Interviewer: A tryptophan juts from a hydrophobic stretch of our target, a spore protein YkvP/CgeB glycosyl transferase-like domain-containing protein from candidate-phyla bacteria.

The target sequence is: MRWLIVLPFARPGLMGMDFAEELRALGRQVRTFAYRRDNPLYKNRGTKAAYQRWILRRLERVCLAWRPSVVLVIKGGPITPALIRRVKSRLDIAFVNFFPDNPLWMLPFEAIEAYDLFFTKERYAKRSLEQVGLRNLAYLPMYCVPGAHHPVTPTEAESRRWGAGVSFVGNRYPYRERFVRELLAYPVRVFGGGWASAPDRAVRAIAGPPVFGREKLLVYAASTVSLNHHHPMNDIVGVNTRTFELAGAGACQLVDLKEDLRSLSGRSSIFTWRIPTRRGRSARTPAGVPSPSTRCVTASRRCSRRSTSATGDARD

The starting minibinder, 66 residues long, is: MTEEEKKELIKVWNEVYELIHNASEEDREKLHEISTEVQLEAIEKGMNPLEAFQLFKERLEKYLSR

How does the binder meet that tryptophan?

Designer: Its I20 and F56 rest against that residue, target W105, and all three binder helices touch the surrounding surface. These structures and every change in binding are computed predictions, unconfirmed by measurement. Each step modifies the template, meaning the best design so far.

Interviewer: What does the substitution T36A do in binder helix 2?

Designer: It is predicted to boost binding and enters the template. Alanine touches target P232 just as threonine does, so the contacts leave the gain unexplained.

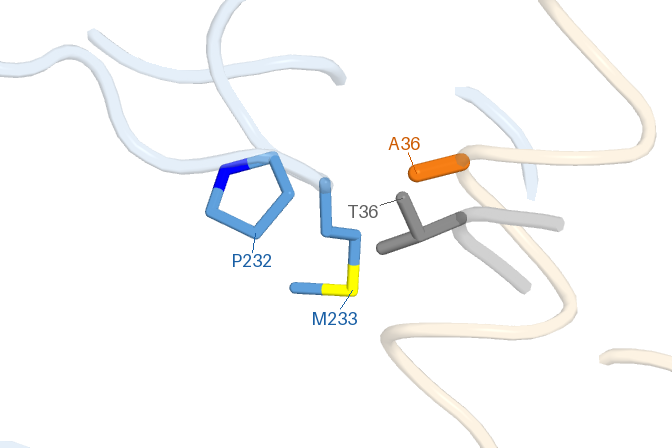
T36A beside target P232 and M233, with the old side chain gray, the new one orange and target residues blue. These views use one predicted model apiece and draw its polar contacts as dashes; the description keeps to bonds found in a majority of the models.

Interviewer: And W13H, in helix 1?

Designer: It ranks worse. Tryptophan lies against target L104, F109, I112 and L129 and hydrogen-bonds to the L107 backbone. Histidine bonds to the L104 backbone and touches P108 and F109, but misses I112 and L129, while binder N14 loses its hydrogen bonds. Histidine is probably too polar for this hydrophobic pocket.

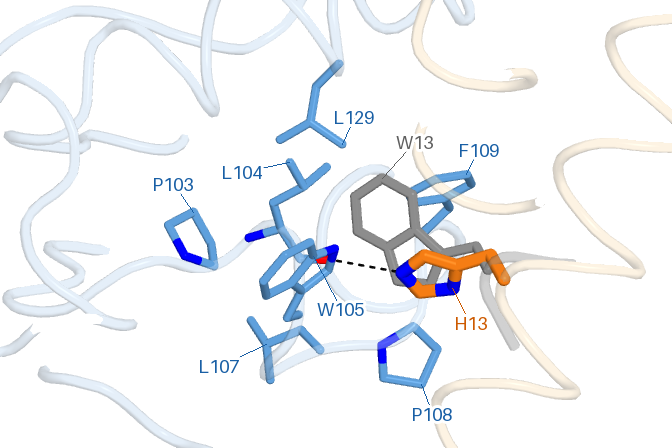
W13H among target L104, L107, P108, F109 and L129.

Interviewer: What about W13F with Q39F in helix 2?

Designer: The pair gives a large predicted gain and is carried forward. F13 gives up the backbone hydrogen bond and sits against target L104, S128, L129 and V132. F39 keeps glutamine's contacts with target Y124 and I236, dropping those with N102 and W105. Nonpolar rings plausibly suit both patches, but neither substitution can take the credit alone.

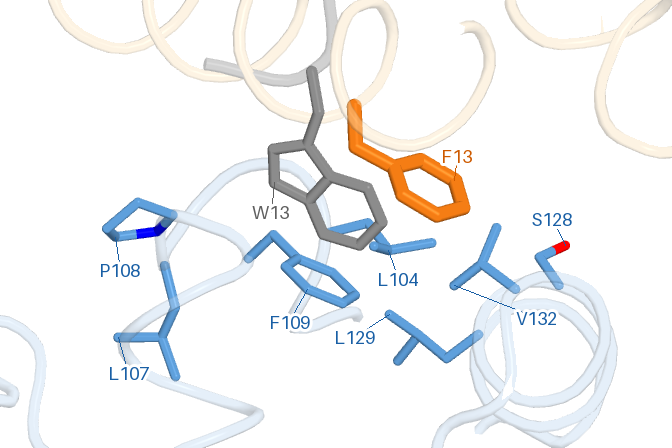
W13F among target L104, F109, S128, L129 and V132.

Interviewer: How does H32V fare, in helix 2?

Designer: It ranks about the same, so the template stands. Valine keeps histidine's contacts with target H231, P232 and M233 and adds Y175, while binder E29 loses its salt bridge to target R178. These changes may cancel, or each may matter little.

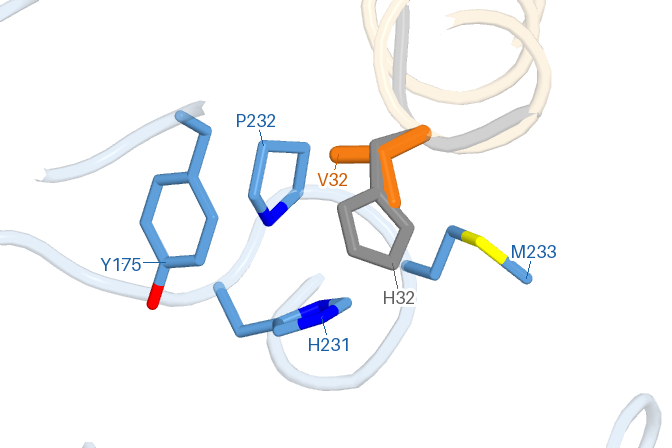
H32V beside target Y175, H231, P232 and M233.

Interviewer: What happens with P49L, in helix 3?

Designer: It is expected to reduce affinity. Proline rests on target S128 and Q131, and leucine reaches Y124 as well, but binder I43 loses touch with that tyrosine. Leucine may disturb the local fit, although added contacts elsewhere with target W105 leave the cause uncertain.

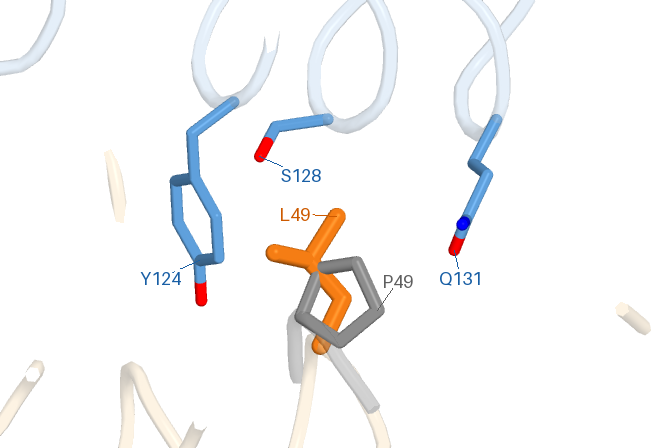
P49L beside target Y124, S128 and Q131.

Interviewer: Suppose N14W, in helix 1, comes with P49S?

Designer: The predicted effect is negative. Asparagine hydrogen-bonds to target E110 and the F109 backbone; tryptophan keeps the E110 bond and touches P108, but loses the backbone bond. Serine adds hydrogen bonds to target S128 and Q131. The missing backbone bond could be the cost, though either substitution may be responsible.

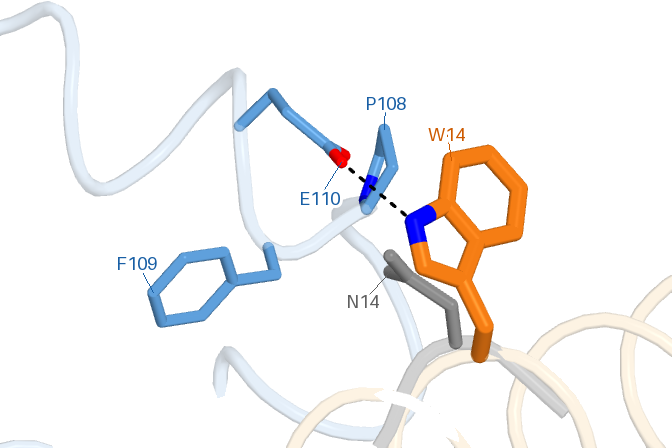
N14W beside target P108, F109 and E110.

Interviewer: And Y17F, further along helix 1?

Designer: Predicted binding is essentially unchanged, and tyrosine stays. Both rings lie across target M106, L107 and P108, suggesting that the hydroxyl adds little on this nonpolar surface.

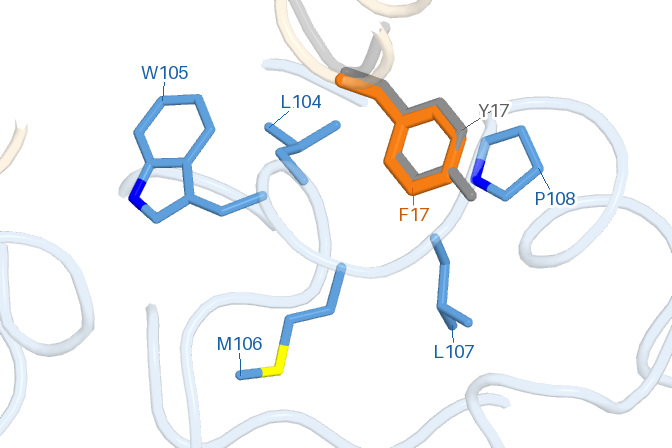
Y17F along target L104 through P108.

Interviewer: What comes of N14V with E29D in helix 2?

Designer: A large predicted loss. Aspartate preserves glutamate's contact with target P174 and its salt bridge to R178. Valine only grazes target F109 and cannot supply asparagine's hydrogen bonds to F109 and E110. That points toward binder position 14, though this step does not isolate it.

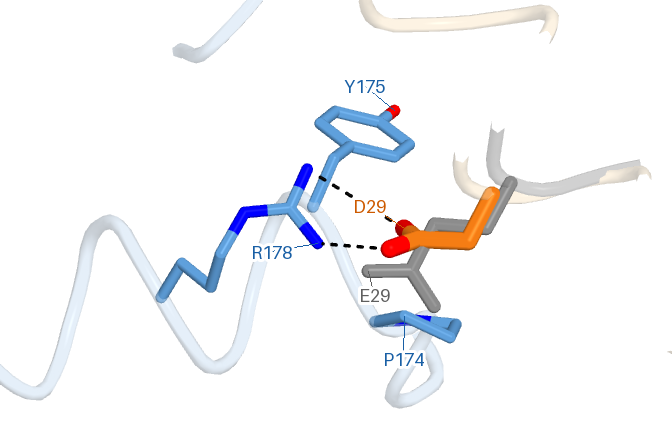
E29D beside target P174, Y175 and R178.

Interviewer: What about K6W, early in helix 1?

Designer: It ranks far worse. Lysine leans on target V132, whereas the tryptophan variant cannot be placed reliably on the target. The bulky ring might not fit, but there are no trustworthy contacts to show why.

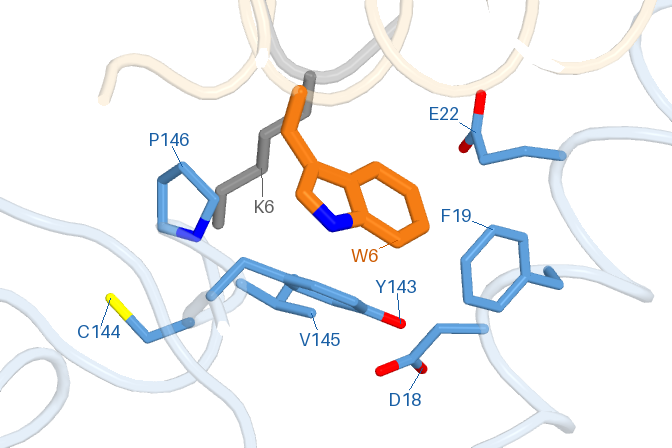
K6W, with the old binder laid onto the new pose, near target D18, F19, E22 and Y143.

Interviewer: How do H32L and P49Y do together?

Designer: The predicted effect is neutral, and neither is kept. L32 trades target H231 for Y175 while retaining P232 and M233. Y49 keeps proline's contacts with target S128 and Q131 and adds Y124 and R127. Touching more of the target does not necessarily improve a design.

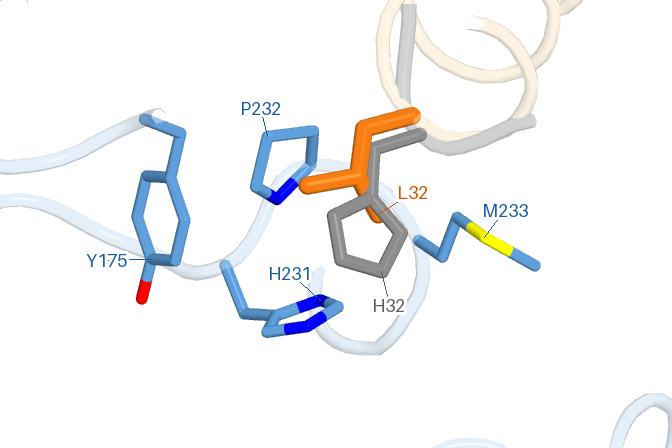
H32L beside target Y175, H231, P232 and M233.

Interviewer: And I10V with Y17Q, both in helix 1?

Designer: They are predicted to diminish binding. The shorter valine still touches target V132 but no longer reaches F109. Glutamine shifts toward target L104 and W105, hydrogen-bonding to the L104 and L107 backbones in place of tyrosine's packing across M106 to P108. Lost hydrophobic contact at either position could explain it.

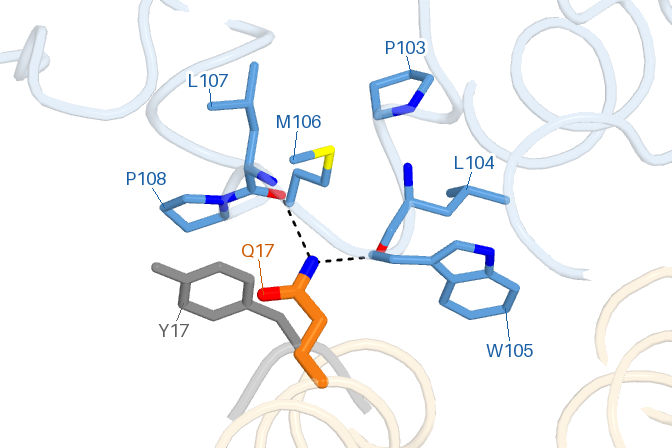
Y17Q along target P103 through P108.

Interviewer: What if F13W is paired with Y17K?

Designer: That design ranks worse. W13 reaches target W105, F109 and I112 and bonds to the L104 backbone, but leaves S128 and V132. K17 touches target W105 and bonds to the L107 backbone, giving up tyrosine's packing. As with glutamine, a backbone bond may be a poor exchange for the ring, although the tryptophan could also contribute.

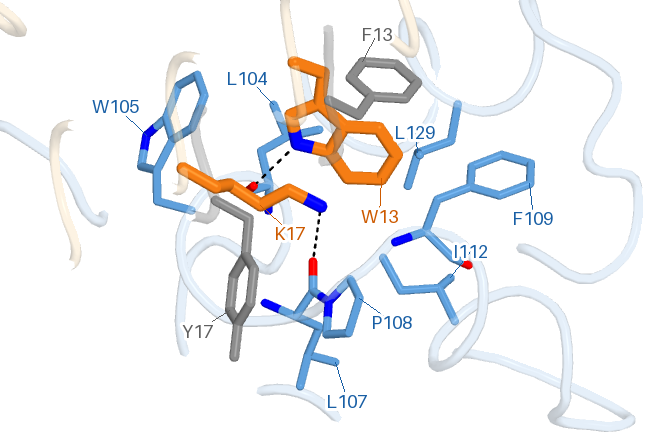
F13W and Y17K among target L104, W105, L107, F109, I112 and L129.

Interviewer: What does H32L do by itself?

Designer: Expected affinity stays about level, so histidine remains. Leucine again exchanges target H231 for Y175 and keeps P232 and M233. This suggests that P49Y is also roughly neutral in the earlier pair, so size alone is unlikely to explain the P49L result.

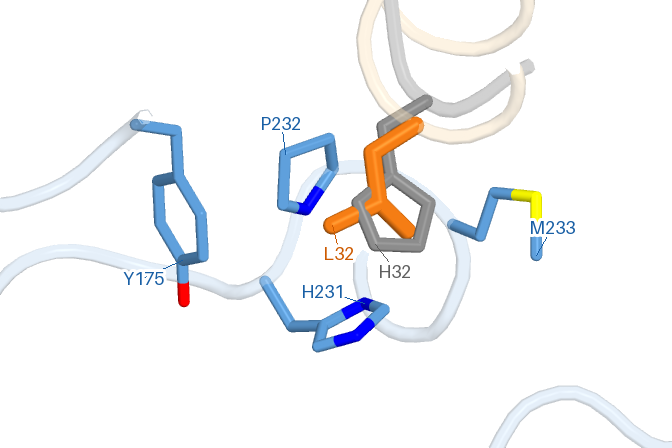
H32L near target Y175 and H231 through M233.

Interviewer: And E29H?

Designer: It ranks alongside the template and is not adopted. Histidine still touches target P174 but loses the salt bridge to R178, so a negative charge at binder position 29 appears dispensable.

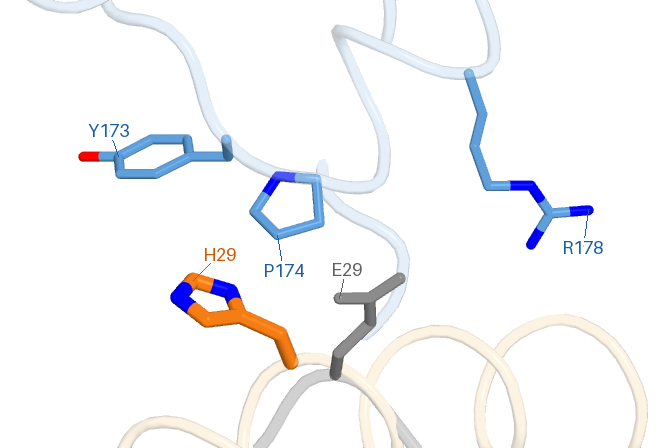
E29H beside target Y173, P174 and R178.

Interviewer: How about K6L with F13M?

Designer: The pair is expected to reduce affinity sharply. In the template, both residues touch target V132, and F13 also meets L104, S128 and L129. The variant has no dependable placement, so its contacts cannot explain the loss. The resemblance to K6W casts suspicion on position 6, but removing the ring at 13 may matter too.

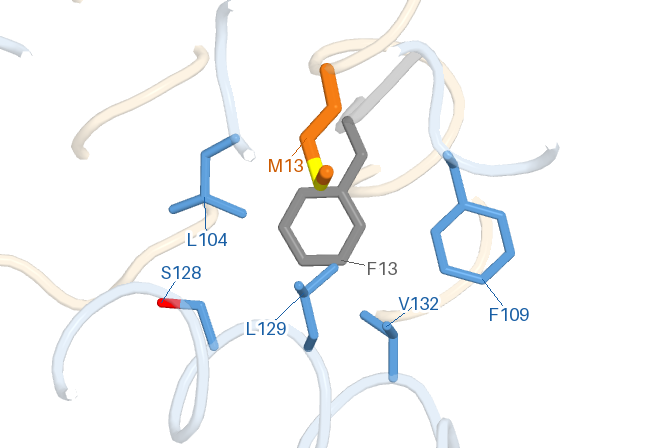
F13M with target L104, F109, S128, L129 and V132.

Interviewer: Which design comes out best overall?

Designer: The one carrying T36A, W13F and Q39F, which ranks far better than the start and has a confidently predicted interface.

Its sequence is: MTEEEKKELIKVFNEVYELIHNASEEDREKLHEISAEVFLEAIEKGMNPLEAFQLFKERLEKYLSR

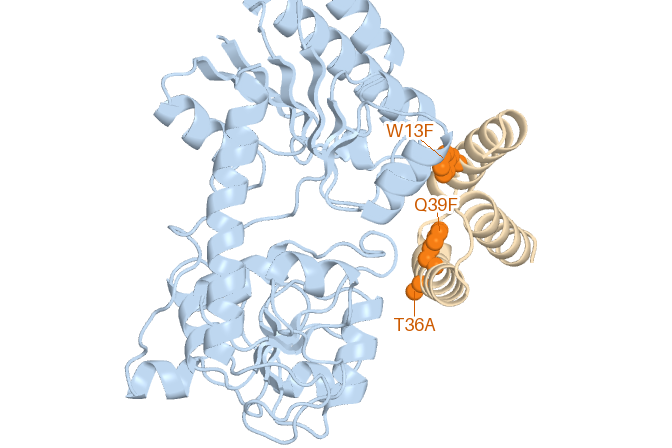
The whole final complex, with the target pale blue, the binder pale orange and side chains that differ from the start as orange spheres.

Interviewer: So what does this target want from a binder?

Designer: The predictions favor a largely hydrophobic face. That means phenylalanines together at binder positions 13 and 39, the first against target L104, L129 and V132, the second against Y124 and I236. Alanine is preferred to threonine at 36. Judging mostly from paired substitutions, they also favor binder I10 against target F109, an aromatic ring at 17 over target M106 to P108, and binder N14 hydrogen-bonding to target F109 and E110.

Binder positions 29 and 32 tolerate the alternatives tried, and 49 appears to accept proline or tyrosine. The predictions argue against histidine at 13, leucine at 49, hydrophobic replacements for K6 or N14, and trading the ring at 17 for a flexible polar side chain.